Shaping a minibinder for a ferredoxin-type protein

The starting design is a 64-residue minibinder with three helices, set against a 2Fe-2S ferredoxin-type domain-containing protein from a Spirochaetales bacterium.

Starting binder: GLSLEELIQKLKKYDEAFFSNQPLTVEDLREYFEVVKAFKKVAEEKGFDEDEILEKLFEEFRNQ

Target: MKINLILNGEDVTLAGDSDESLFEVLKRETPLFQTAVCCQKGTCGRCHLLLDGREVPSCLVPLYQARQREIITPEGFAHTDDHKLFRSLLDEEGLVFCTQCTDAQIFHLNAYIEQFPNPSDEELRAALSEIPCRCGSRPVLEKGLRRLIEIKEVGRAIRH

Modelled complex:
Amino acid sequence: MKINLILNGEDVTLAGDSDESLFEVLKRETPLFQTAVCCQKGTCGRCHLLLDGREVPSCLVPLYQARQREIITPEGFAHTDDHKLFRSLLDEEGLVFCTQCTDAQIFHLNAYIEQFPNPSDEELRAALSEIPCRCGSRPVLEKGLRRLIEIKEVGRAIRH
Amino acid sequence: GLSLEELIQKLKKYDEAFFSNQPLTVEDLREYFEVVKAFKKVAEEKGFDEDEILEKLFEEFRNQ
Repeated sequence: MKINLILNGEDVTLAGDSDESLFEVLKRETPLFQTAVCCQKGTCGRCHLLLDGREVPSCLVPLYQARQREIITPEGFAHTDDHKLFRSLLDEEGLVFCTQCTDAQIFHLNAYIEQFPNPSDEELRAALSEIPCRCGSRPVLEKGLRRLIEIKEVGRAIRH
Repeated sequence: GLSLEELIQKLKKYDEAFFSNQPLTVEDLREYFEVVKAFKKVAEEKGFDEDEILEKLFEEFRNQ
């Protein structure tokens, strides 16, 4: 099958089988996800993307579900003001970048607060645990995320 | 195994969940992917165009 979609703001056509995952097709047909080692079980977070604003594990999403939708990948997200803001907050808190998980965690946590802008402490700690972390960055991620939530709350109050 | 009609009804359930932004667990998504694989196999065995069927199901929800 061939599908038309918007990928990181651009019109593209992807080709693949109906039972192929969106992740495998993106990795084959585009320069995206080239360094991502995906578990293909939906647990590692490295295949996560936004599908019409919804965070999904693309390794478990059939290709046809992307038809005529918008996809934002971690690579596309890295150019946004939201990414730059969160990264600057994390750098201030002393983030040590880990090539194994840091980009996936930043992407996931930004996506999380867009859907759940005022989490309880329990909900926030659960979100921080969803992407496996082997580099010990979780305390820095938590501090930066709490600051990001406050900044976004103030920003929403100013705009309305 | 499930009939083609039963597989189509399962696909409609998952397609609706995607369009309505309903929460889907990792386990739900794994089942969904197995249903897509089973649907492709049964549709091919019966000589149906699975891409055409999937496109019609997708368009049904897009137009709601």

From the binder's first helix, F18 lies against target L51, V61 and Q65, and D15 hydrogen-bonds to target Y64 and Q65. The second helix lays L29, Y32, F33 and V36 along the target's surface from P57 to Q65, while its K40 pairs with target D19. The third reaches target M1, Y64 and the R67 to R69 loop.

All structures and binding outcomes here come from computation, not experiment. Every mutation is in the binder, and each mutant is compared with the reference, the best design so far, beginning with the starting one.

Problem: Loop residue N21 only grazes target R54. What does N21K do?

Solution: The score is essentially unchanged, so the reference stays. The lysine hydrogen-bonds to the backbone of target D52, with no evident benefit.

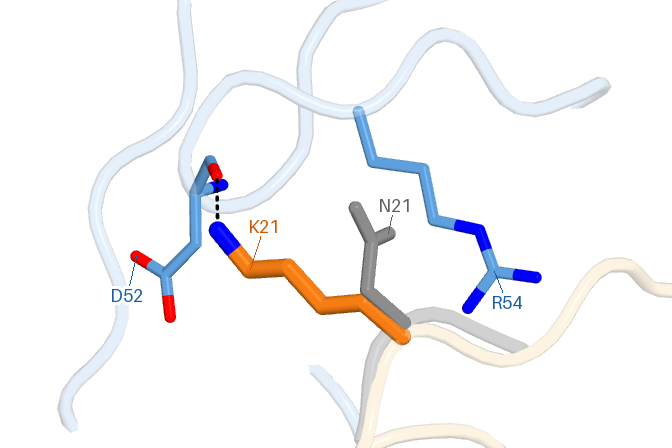
N21K near target D52 and R54, with the old side chain in gray, the new in orange and target residues in blue. Dashes in these pictures mark polar contacts in a single prediction; the text goes by what most predictions agree on, which may be fewer bonds.

Problem: Q22 makes a backbone hydrogen bond with target R54, and F58 rests against target Q65, R67 and R69. How does Q22E with F58L fare?

Solution: The pair ties with the reference and is not kept. E22 preserves the backbone bond, while the smaller L58 leans on target Y64 instead.

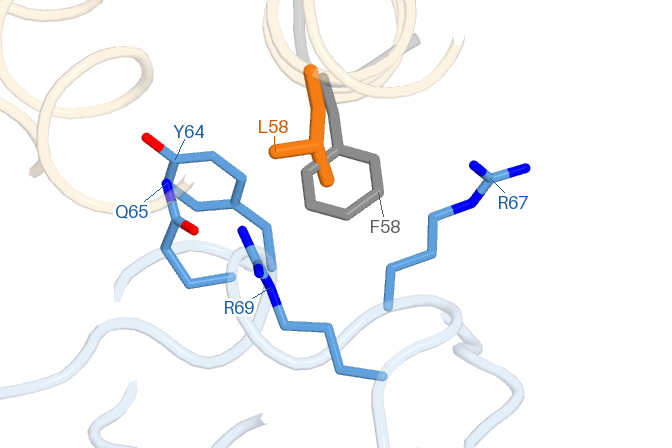
F58L with target Y64, Q65, R67 and R69.

Problem: V26, in the second helix, sits against target G42. Does V26I matter?

Solution: Not appreciably, and valine stays. Isoleucine meets the same glycine, its extra carbon finding no new partner.

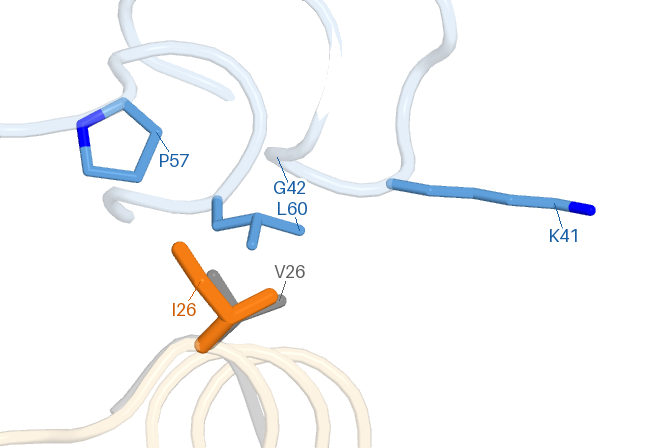
V26I with target K41, G42, P57 and L60.

Problem: Y32 contacts target P62, Y64 and Q65, hydrogen-bonding to the last two. What follows from Y32F?

Solution: The mutant is level with the reference and is set aside. The ring holds its contacts without the hydrogen bonds, suggesting that packing is this position's main contribution.

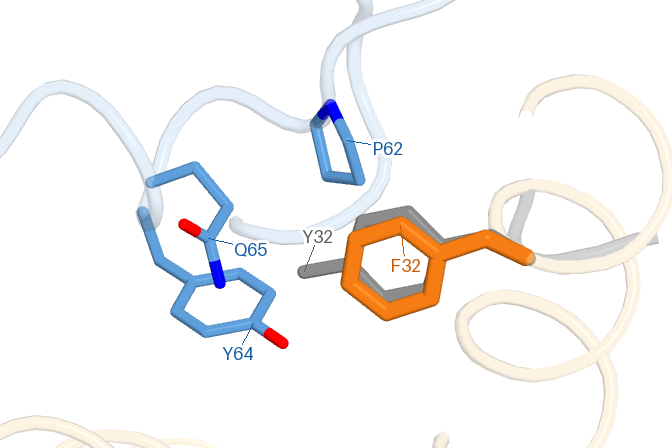
Y32F with target P62, Y64 and Q65.

Problem: In the third helix, E55 lies against target R67. How does the shorter side chain of E55D compare?

Solution: The two are comparable, and glutamate remains. Aspartate forms a salt bridge with target R67, but solvent often weakens such pairings at a protein's surface.

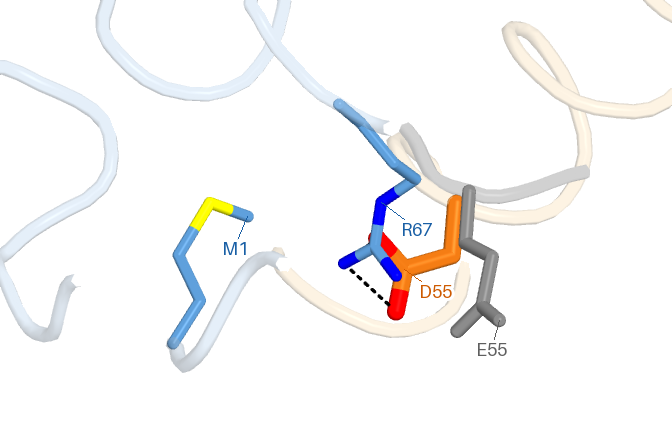
E55D with target M1 and R67.

Problem: F19, in the first helix, just brushes target R69. What about F19Q?

Solution: Little changes by the score, so F19 stays. Glutamine only skims target Q65 and R69, leaving this position marginal to the interface.

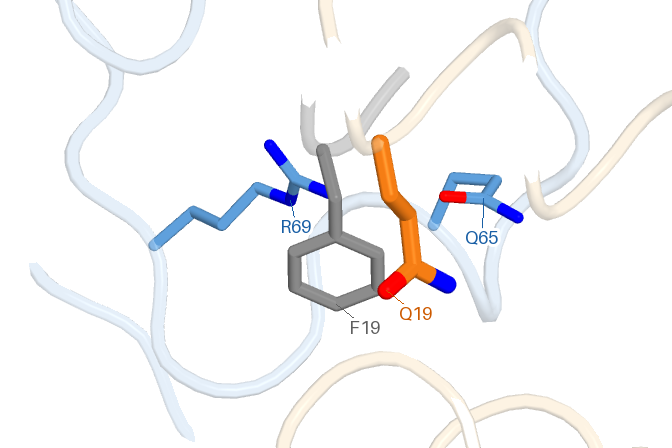
F19Q with target Q65 and R69.

Problem: F18 meets target L51, V61 and Q65, while F33 meets target D19, E20, S21 and P62. What happens with F18W and F33W together?

Solution: This mutant is inferior by the score and is dropped. Its contacts actually widen: W18 adds target R54 and V56, and W33 adds target V61. The bulkier rings may fit awkwardly, but neither can be blamed individually.

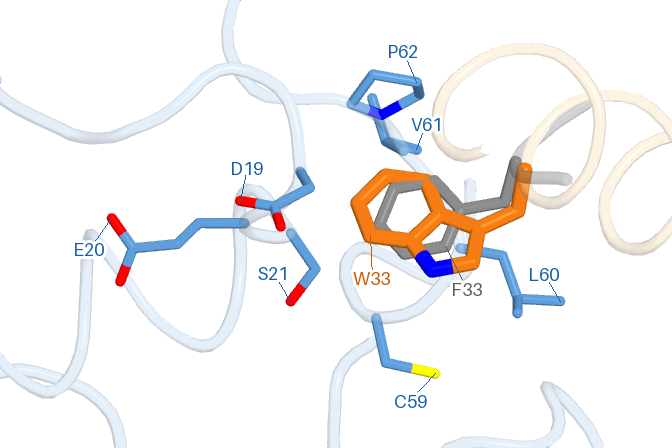
F33W with target D19 to S21 and C59 to P62.

Problem: F18 covers target L51, V61 and Q65, and V26 touches target G42. How does F18M with V26E do?

Solution: By the score it is inferior, and the reference stands. M18 keeps target Q65 and makes a backbone hydrogen bond with target R69, but leaves L51 and V61. E26 still touches target G42. Lost hydrophobic packing is a plausible cause, though the new charge could also contribute.

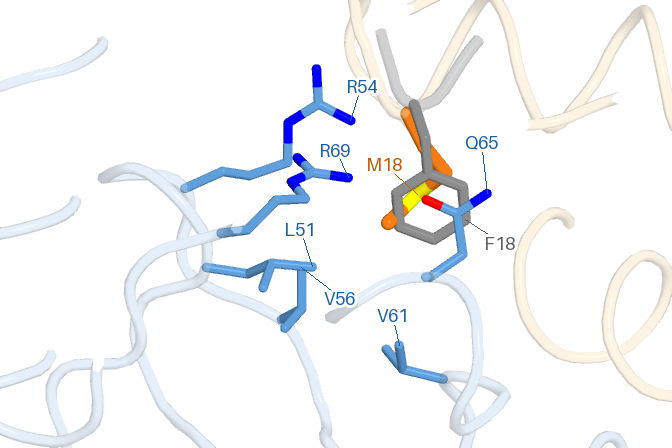
F18M with target L51, R54, V56, V61, Q65 and R69.

Problem: F33 spans target D19, E20, S21 and P62. What does F33M do by itself?

Solution: It is superior by the score and becomes the reference. Methionine retains target S21 and P62, trading the acidic D19 and E20 for L60 and V61. A slimmer nonpolar side chain probably suits this hydrophobic patch better than a ring pressed against acidic residues.

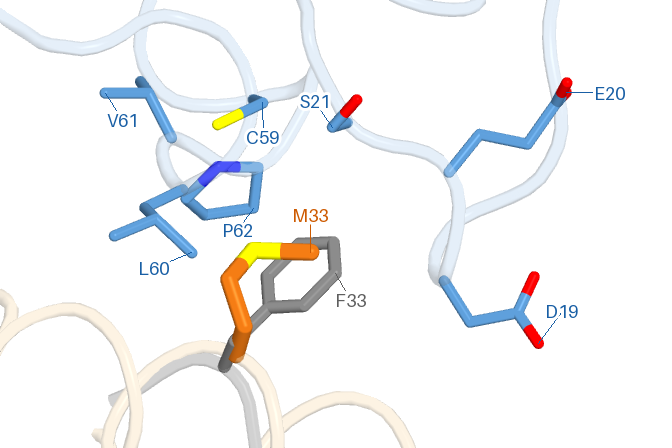
F33M with target D19 to S21 and C59 to P62.

Problem: In this reference, E55 forms a salt bridge with target R67. What if E55Q removes the charge?

Solution: The score hardly moves, and E55 is retained. Glutamine still lies against the arginine, so the bridge seems dispensable.

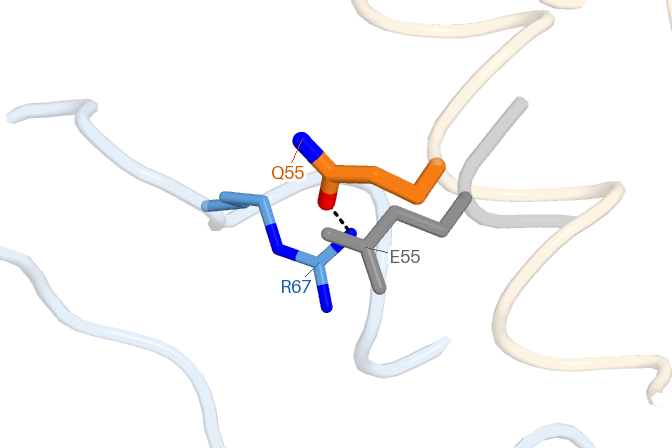
E55Q with target R67.

Problem: V36, in the second helix, nestles against target D19 and P62. What is the effect of V36D?

Solution: The result is inferior by the score, so valine stays. Aspartate makes only glancing contact with target S18, D19, P62 and Y64. It likely sacrifices packing against the proline while putting a negative charge beside another.

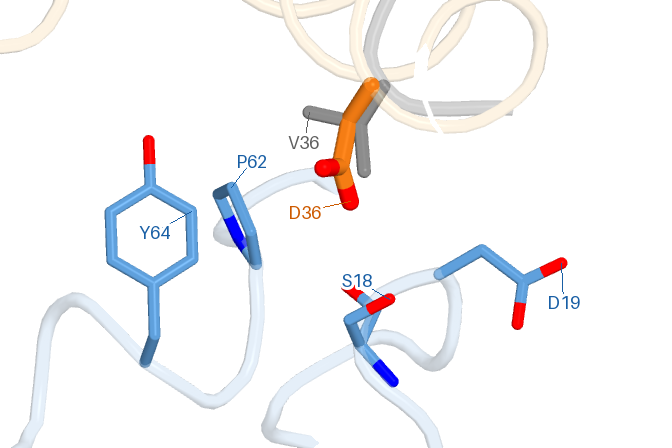
V36D with target S18, D19, P62 and Y64.

Problem: Q22 still has its backbone hydrogen bond with target R54. How does Q22E fare alone?

Solution: It matches the reference and is not adopted. The bond persists, as it can when the main chain supplies it.

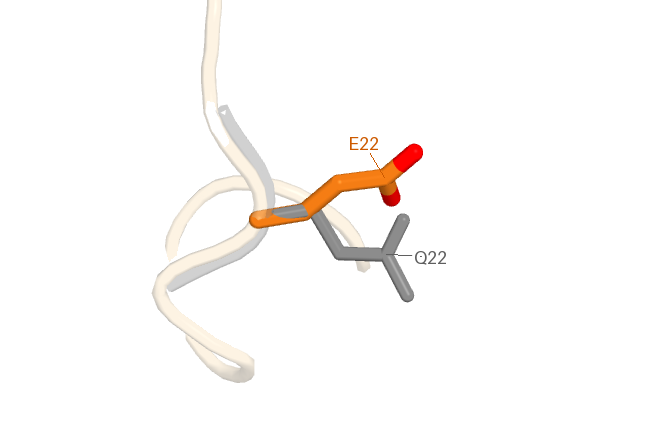
Q22E, with no target residue near enough to draw.

Problem: M33 touches target S21, L60, V61 and P62. Where does M33L stand?

Solution: The score rates the two alike, and methionine stays. Leucine reaches only target L60 and P62, which suggests that a medium-sized aliphatic side chain matters more than methionine's particular reach.

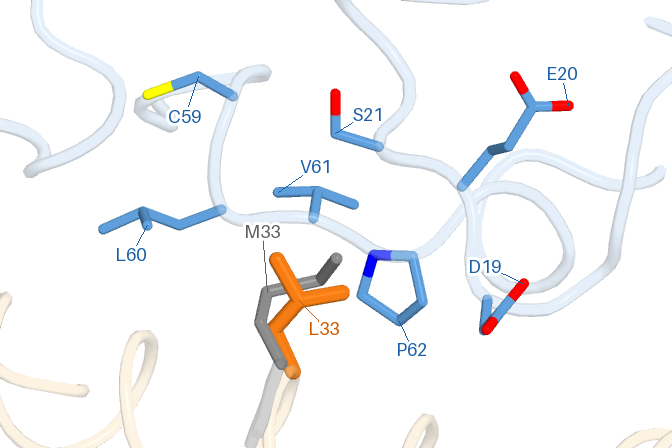
M33L with target D19 to S21 and C59 to P62.

Problem: N21 lightly touches target R54. In the third helix, D51 rests on target M1 and hydrogen-bonds to its backbone and to target S18. What do N21Y and D51M do together?

Solution: They come out even with the reference, and neither is kept. Y21 lies against target R54 and bonds to the backbone of target D52. M51 stays on target M1 without the hydrogen bonds, while binder E50 picks up target S18. Gains and losses may cancel.

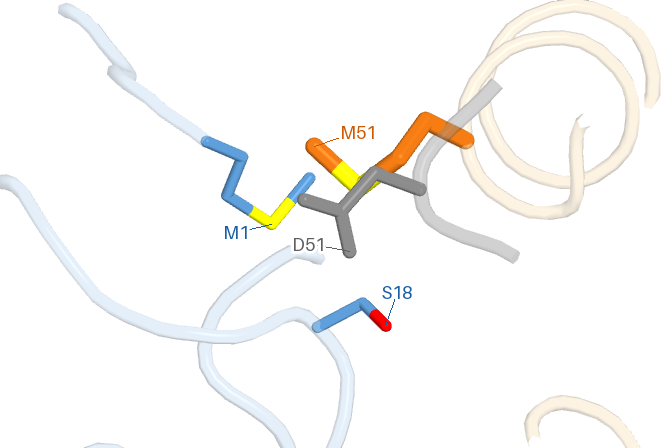
D51M with target M1 and S18.

Problem: D51 bonds to target M1 and S18, and E55 pairs with target R67. What of D51M combined with E55Y?

Solution: The outcome is a draw, leaving the reference in place. Both new side chains contact target M1, and Y55 also lies against target R67. Packing can apparently substitute for polar bonds here.

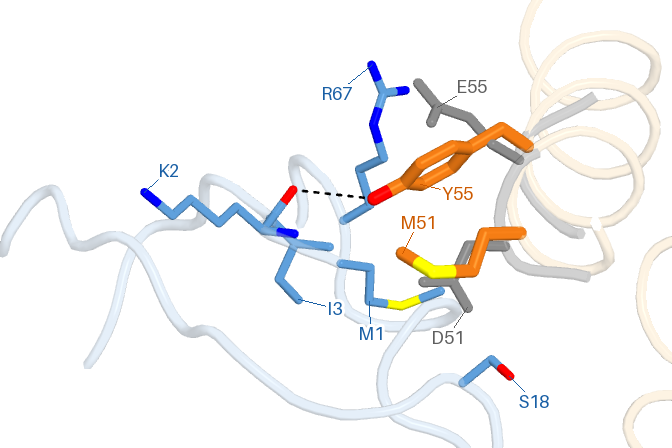
D51M and E55Y with target M1, K2, I3, S18 and R67.

Problem: E50, in the third helix, scarcely reaches target S18. Does E50D make a difference?

Solution: None to speak of, so E50 remains. Aspartate hydrogen-bonds to the serine, but binder R62 loses a bond to the backbone of target R67.

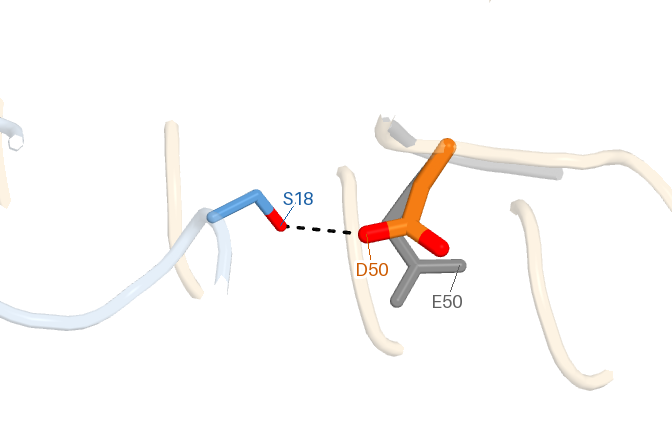
E50D with target S18.

Problem: Q22 links to target R54 through a backbone hydrogen bond. What comes of Q22W?

Solution: The mutant is on a par with the reference and is passed over. Tryptophan has no lasting contact with the target, so even the backbone bond appears to contribute little.

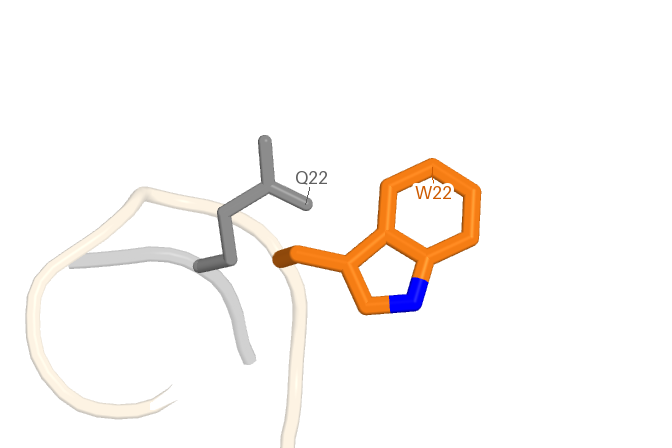
Q22W, with no target residue close enough to be shown.

Problem: F58 now lies against target Y64, Q65 and R67. What does the added hydroxyl of F58Y do?

Solution: The score finds it superior, and it joins M33 in the new reference. Tyrosine keeps the packing and adds hydrogen bonds to target R69 and the backbone of target R67. Leucine and phenylalanine lack a polar tip to engage this loop, which probably explains the gain.

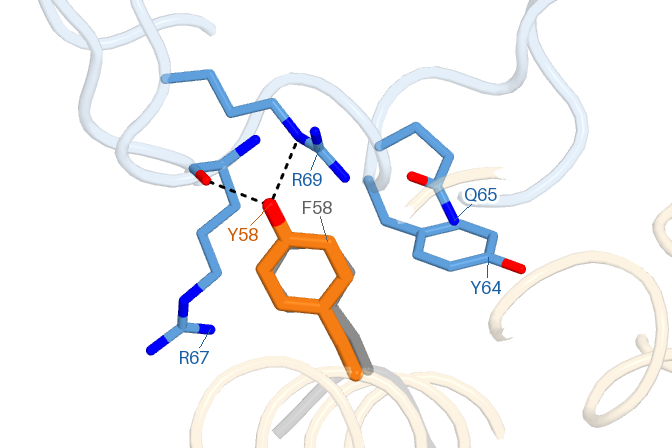
F58Y with target Y64, Q65, R67 and R69.

Problem: D15 rests on target Y64 and hydrogen-bonds to it and to Q65. E59, in the third helix, has only a faint contact with target R67 and Q68. How do D15N and E59D fare together?

Solution: The pair is superior by the score, and both are carried forward. N15 keeps just the bond to target Q65, while D59 forms a salt bridge with target R67. Binder V36 also gains contact with target Y64, and binder R62 bonds to the backbone of target Q68. A firmer hold on this loop may help, but neither mutation is tested alone.

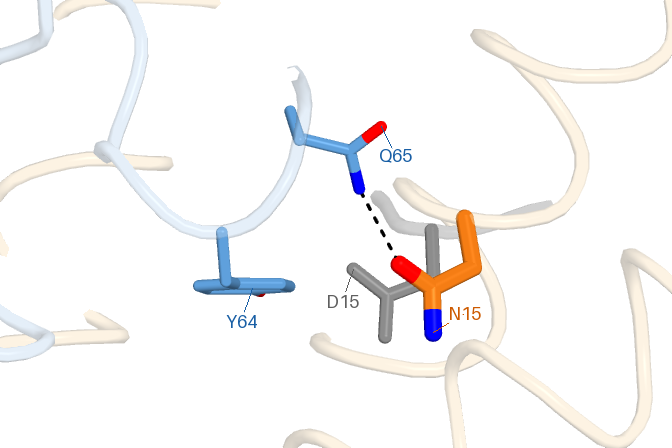
D15N with target Y64 and Q65.

The best design overall carries D15N, F33M, F58Y and E59D. It is far superior to the start by the score, and its interface is predicted with confidence.

Final binder: GLSLEELIQKLKKYNEAFFSNQPLTVEDLREYMEVVKAFKKVAEEKGFDEDEILEKLYDEFRNQ

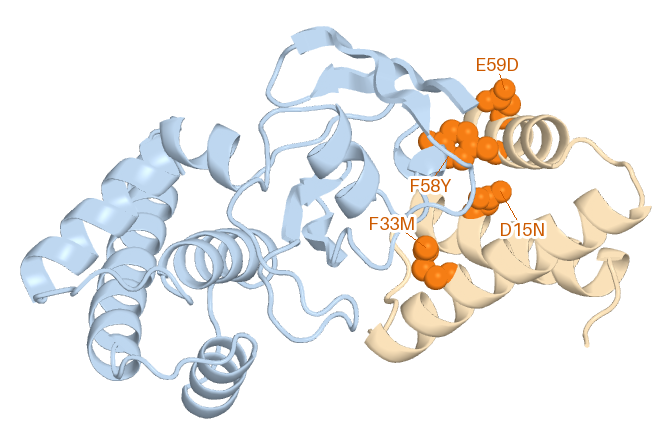
The final complex, with the target in pale blue, the binder in pale orange and side chains that differ from the start as orange spheres.

What does this target want? The predictions favor nonpolar cover for its L51, P57, L60, V61 and P62, supplied by binder F18, L29, Y32, M33 and V36. They favor methionine or leucine at binder position 33 and valine at 36, and accept either tyrosine or phenylalanine at 32.

At the target's Q65 to R69 stretch, they favor packing combined with polar bonds, most clearly from binder Y58, with N15 and D59 supported as a pair. Binder positions 19, 21, 22, 50, 51 and 55 tolerate the substitutions tried, and an extra hydrogen bond or salt bridge there brings no predicted gain.

The predictions argue against aspartate at binder position 36, beside target D19, and against tryptophan at both 18 and 33. They also favor keeping F18, though both of its unsuccessful replacements come with a second mutation.